Designing a nanobody against a DUF222 domain-containing protein

A phenylalanine stands out in this site as the only aromatic residue on the target's last helix. The target is a DUF222 domain-containing protein, and the binder is a nanobody.

Target sequence: MADETAEDSDLVAGERRIDLLRALSYVQTESGPDGEYIVHGDLPPEVAPPFIRAVMRVEAELLLRDAELVTVGNEEPRTPEERRTDAFVALLLRIDDRS

Starting nanobody: QVQLVESGGGLVQAGGSLRLSCAASGSTFRINAMGWYRQAPGKQRELVAAIISGGDEYYGDFVKGRFTISRGNAKNTVYLQMNSLSVEDTAVYYCAAIVALSPFTAKIYWGQGTQVTVSS

Numbering runs sequentially along each chain, with no antibody scheme. Every effect on binding here is a computed judgment of a predicted structure, and nothing is measured.

That phenylalanine is target F88, which starts out against binder F104. Along the same helix, binder R30 and N32 meet a polar patch of target E82, T85 and D86, while binder L47, A50, I52 and Y58 gather around target L93. Each step makes substitutions in the incumbent, the best binder so far.

Step 1. Let's talk about R30->G/A106->Y. It is predicted to hurt binding. R30 has salt bridges to target E82 and D86 that glycine cannot make, and tyrosine adds bulk where A106 only grazes the target. The variant cannot be placed with confidence, so either substitution could be responsible.

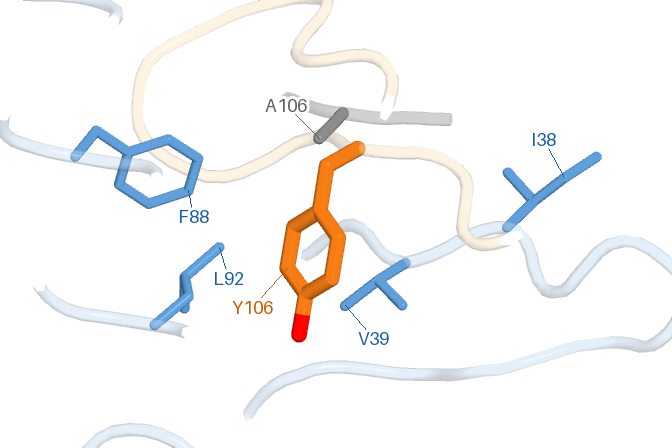
A106->Y near target I38, V39, F88 and L92, with the old side chain gray, the new one orange and target residues blue. Only one of the repeated predictions is pictured each time, with dashes for its possible hydrogen bonds; the discussion ignores those that don't recur across predictions.

Step 2. The computed binding call for A106->L/K107->S is a gain. Unlike alanine, L106 packs against target V39 and F88 and forms a backbone hydrogen bond with V39. S107, like the lysine, only brushes the target, while binder Y37 gains a hydrogen bond to target D96. Leucine plausibly fills a hydrophobic gap between strand and helix, though its effect is not isolated. Both substitutions carry forward.

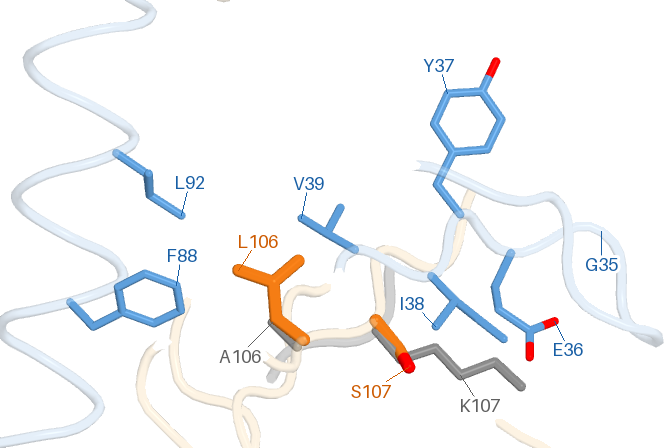
A106->L/K107->S with target E36, Y37, I38, V39 and F88.

Step 3. Flagging I52->L/S53->P: probably tighter than the incumbent, as modelled. L52 keeps target D86 but gives up V89 and A90, and P53 grazes D86 as serine does. Elsewhere, binder R71 gains a salt bridge to target E75, and binder F104 regains packing against target F88. Proline may stiffen CDR2 usefully, but the local contacts do not explain the gain. This becomes the incumbent.

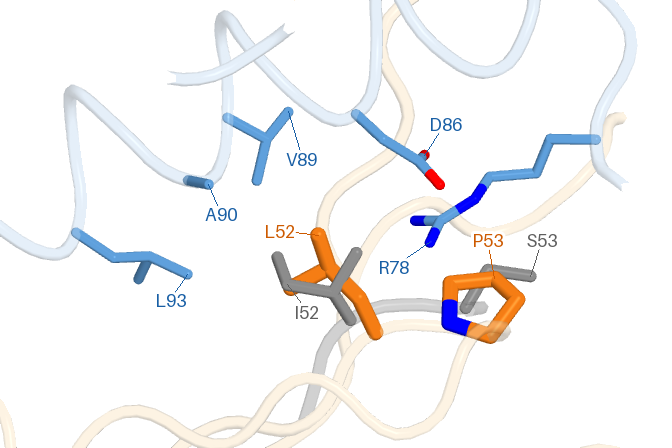
I52->L/S53->P with target D86, V89 and A90.

Step 4. Let's talk about L101->G/S107->K. It is expected to weaken binding. K107 now rests against target I38, and G101 grazes target T85 where leucine has no steady partner. However, binder F104 loses its backbone hydrogen bond with target G41, perhaps because glycine loosens CDR3. The incumbent stays.

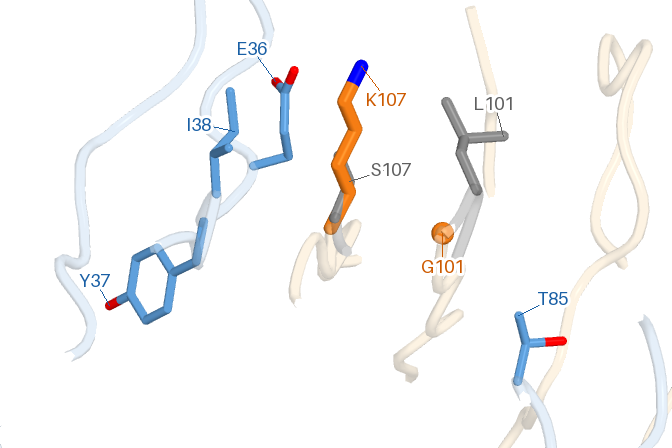
L101->G/S107->K with target E36, Y37, I38 and T85.

Step 5. The computed call for R30->Y/F104->H is a large loss. Y30 finds no lasting contact to replace the salt bridges to target E82 and D86. F104 sits among target L43, F51 and F88, whereas the more polar histidine only skims target R84. The binder shifts pose, and neither substitution is kept.

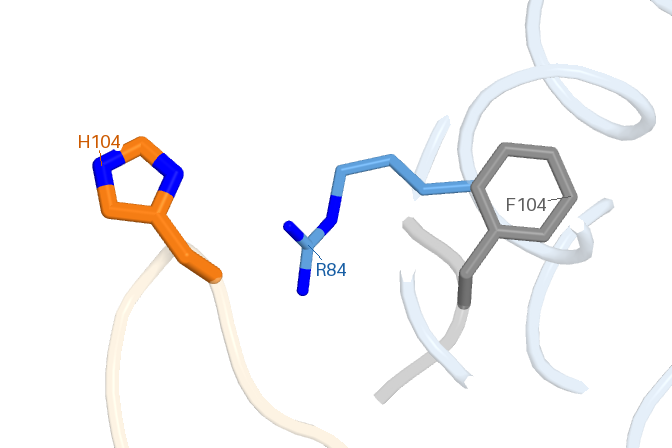
F104->H near target R84, with the old binder laid onto the new pose.

Step 6. Flagging Y58->M: predicted to be much looser than the incumbent. Tyrosine lies across target A90, L93 and R94, while methionine reaches L93 and D97. Binder L47, L52 and D56 also lose their respective contacts with target L93, D86 and R78. This lone substitution suggests that the ring braces the whole patch, and Y58 stays.

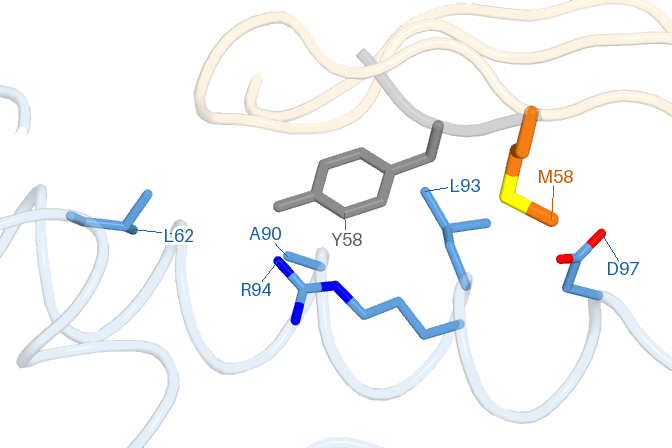
Y58->M with target A90, L93, R94 and D97.

Step 7. Let's talk about L52->Y/D56->S. It is predicted to hurt binding badly, and no reliable pose emerges. Serine lacks the charge that pairs D56 with target R78, and tyrosine may crowd the spot where L52 meets target D86. Both are dropped.

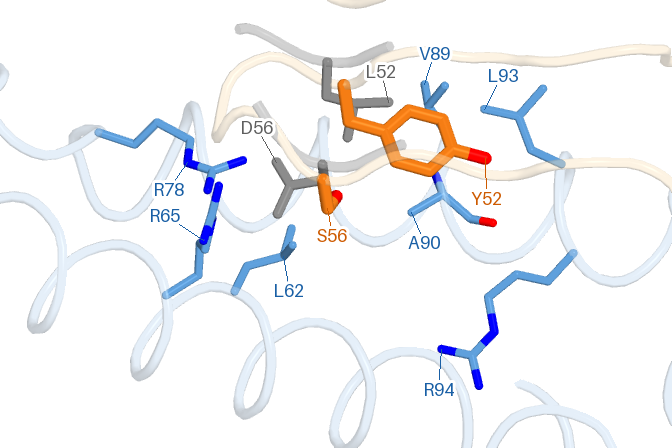
L52->Y/D56->S laid onto the earlier design's pose, near target R65, R78, V89 and A90.

Step 8. The modelled binding call for P53->S/Y58->F is a loss. F58 keeps tyrosine's contacts with target A90, L93 and R94, S53 loses a faint touch on target D86, and binder L52 gains target V89. These contacts explain little, though proline's rigidity or tyrosine's hydroxyl may matter. The incumbent holds.

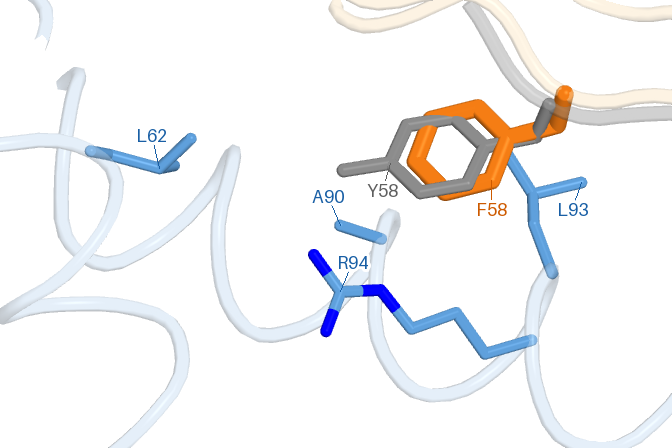
Y58->F with target L62, A90, L93 and R94.

Step 9. Flagging N32->K/L106->S: predicted to be far looser, with no trustworthy pose. N32 hydrogen-bonds to target T85 and D86, a geometry that the longer lysine may not match. Serine is presumably too small and polar to replace leucine against target V39 and F88. Neither is kept.

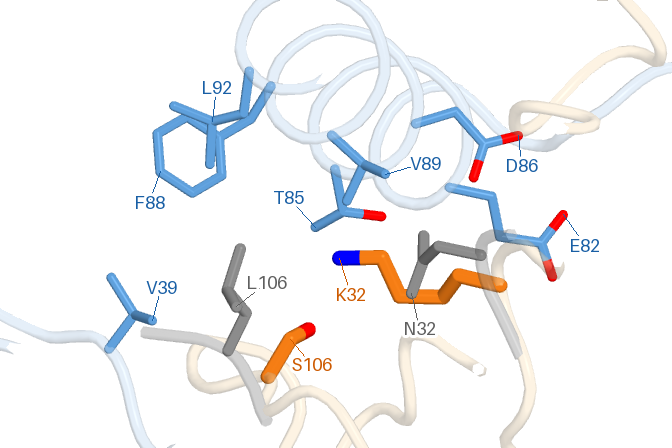
N32->K/L106->S laid onto the earlier design's pose, near target V39, T85, D86 and F88.

Step 10. Let's talk about N32->R/F104->L. It is expected to weaken binding sharply, and the pose is again uncertain. The pair removes both the short amide at target T85 and D86 and the ring among target L43, F51 and F88. Added positive charge near the acidic patch apparently cannot compensate, and the incumbent stays.

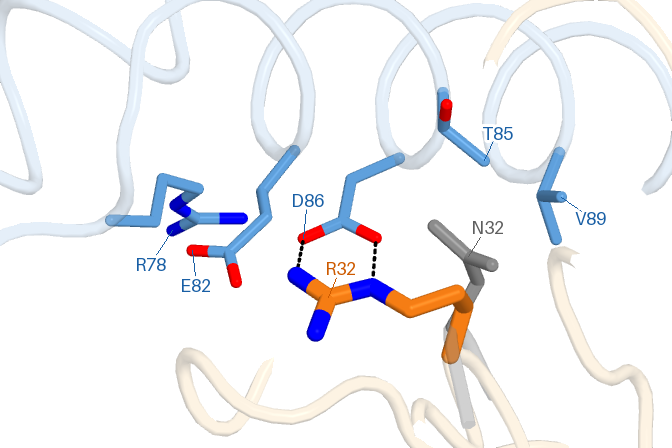
N32->R with target E82, T85, D86 and V89.

Step 11. The computed call for F104->W/L106->D is a large loss. With no dependable pose, the reasons are inferred: tryptophan may be too big for phenylalanine's place, and aspartate would put a charge against hydrophobic target V39 and F88. Both are discarded.

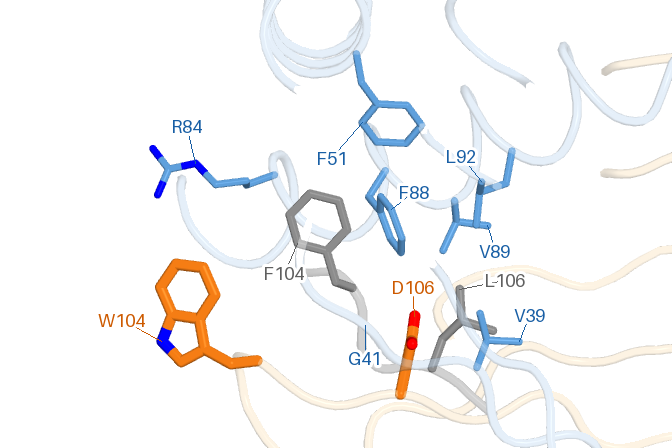
F104->W/L106->D laid onto the earlier design's pose, near target V39, F51 and F88.

Step 12. Flagging T105->M: probably indistinguishable from the incumbent in predicted binding. Threonine brushes target V39, H40 and F88, and methionine only V39, suggesting that neither contributes much. Binder D61 loses a backbone hydrogen bond to target D97 without evident cost. T105 stays.

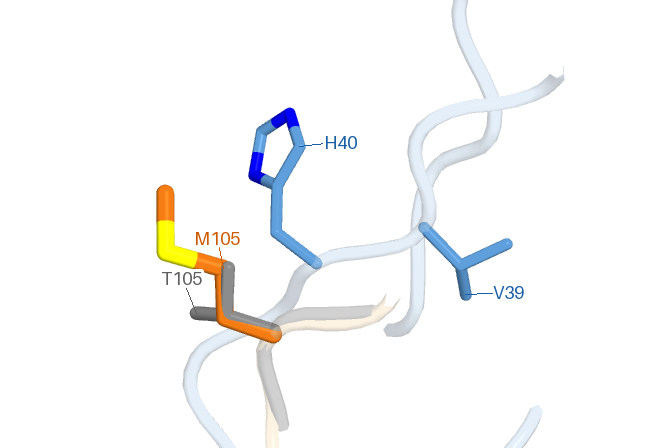
T105->M with target V39 and H40.

Step 13. Let's talk about T105->W/L106->W. It is predicted to hurt binding. W105 gains packing against target I38 and H40. W106 keeps its hold on target V39 but trades F88 for L92. Binder F104 also leaves target F88, and binder R71 loses its salt bridge. Covering F88 may matter more than adding contacts nearby, and the pair is dropped.

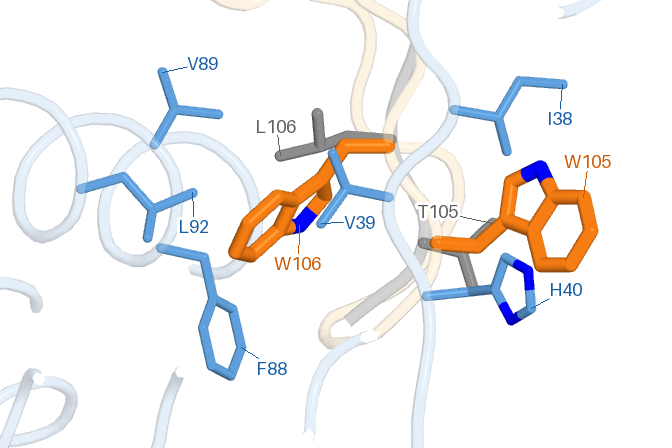
T105->W/L106->W with target I38, V39, H40, F88 and L92.

Step 14. The modelled call for P53->N/A100->R is a large loss. In place of glancing contacts, N53 hydrogen-bonds to target D86 and R100 to target T85. Yet binder R30 loses its salt bridge to D86, and binder N32 its hydrogen bond to T85. The newcomers seem to compete for partners already taken, and neither carries forward.

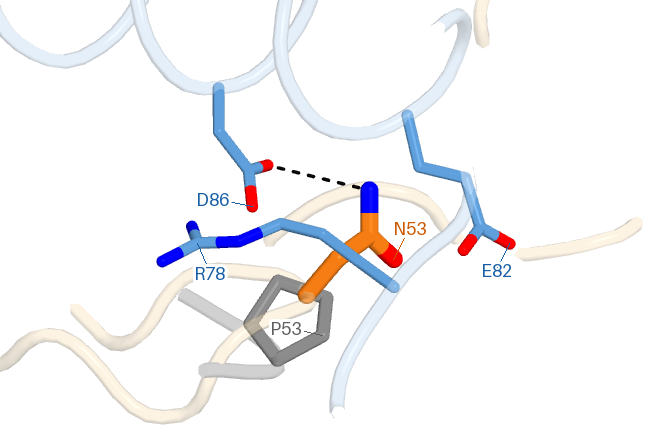
P53->N with target R78, E82 and D86.

Step 15. Flagging D56->Q/S107->K: predicted to be about level with the incumbent, which stays. Q56 replaces the salt bridge to target R78 with a hydrogen bond and leans on target L62, while K107 again meets target I38. A charge at binder position 56 thus looks optional, and glycine becomes the likelier cause of the loss in step 4.

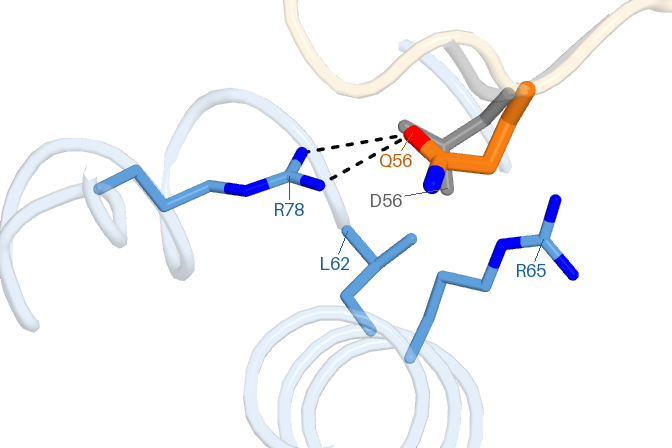
D56->Q with target L62, R65 and R78.

Step 16. Let's talk about A50->G/D56->M. It is expected to hurt binding greatly, and the variant has no convincing placement. Glycine removes the methyl group resting on target L93, and methionine offers target R78 no good polar partner. Either could be the cause, and both are dropped.

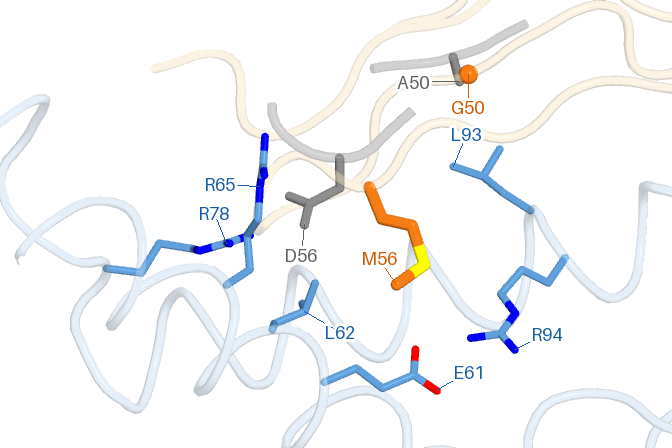
A50->G/D56->M laid onto the earlier design's pose, near target R65, R78 and L93.

Step 17. The computed binding call for P103->L is a gain. Proline has no stable contact, whereas leucine packs against target R84 and F88. This substitution comes alone and so earns the credit, probably by burying more nonpolar surface around F88. It joins the incumbent.

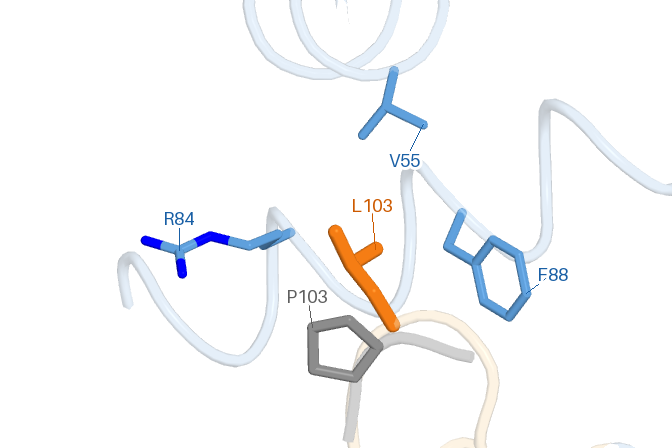
P103->L with target V55, R84 and F88.

Step 18. Flagging Y59->L: probably no different in predicted binding. Both side chains only graze target D97, as fits a position at the rim of the interface. Y59 stays.

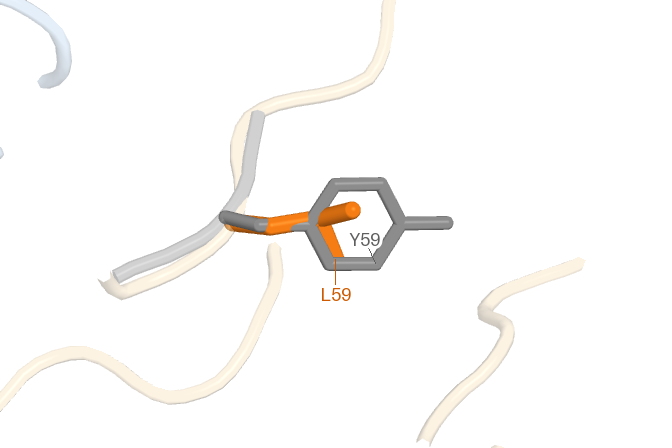
Y59->L, with no target residue close enough to be drawn.

The best design overall comes from step 17 and carries I52->L/S53->P/P103->L/A106->L/K107->S. It is predicted to bind far better than the start, with a confidently modelled interface.

Final nanobody: QVQLVESGGGLVQAGGSLRLSCAASGSTFRINAMGWYRQAPGKQRELVAAILPGGDEYYGDFVKGRFTISRGNAKNTVYLQMNSLSVEDTAVYYCAAIVALSLFTLSIYWGQGTQVTVSS

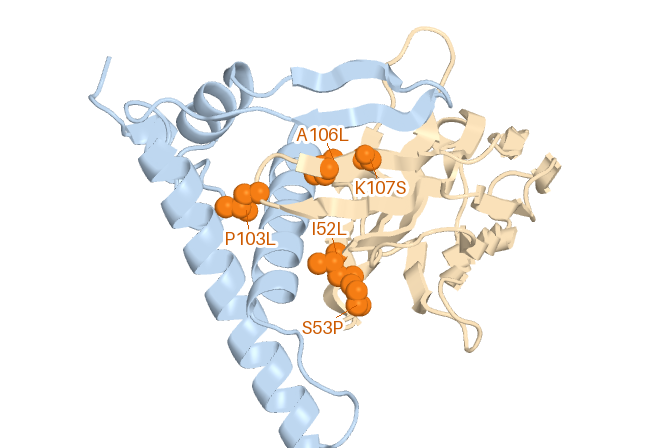
The final complex, with the target pale blue, the binder pale orange and side chains that differ from the start as orange spheres.

The predictions favor a binder that surrounds target F88 with hydrophobic side chains: leucine at 103, phenylalanine at 104 and leucine at 106. Backbone hydrogen bonds from binder F104, L106 and I108 to target G41, V39 and Y37 align CDR3 with the neighboring strand. Along the helix, they favor binder R30 at target E82 and D86, the short amide of binder N32 at target T85 and D86, and binder A50 and the Y58 ring at target L93. Binder L52 and P53 are favored as a pair, and position 56 appears to suit aspartate or glutamine facing target R78.

The predictions argue against replacing the ring at 58 with methionine, putting polar or bulky aromatic residues at 106, introducing glycine at the positions tried, and crowding polar partners that are already satisfied. Among these preferences, only Y58 and L103 rest on single substitutions, and the rest are inferred from pairs and modelled contacts.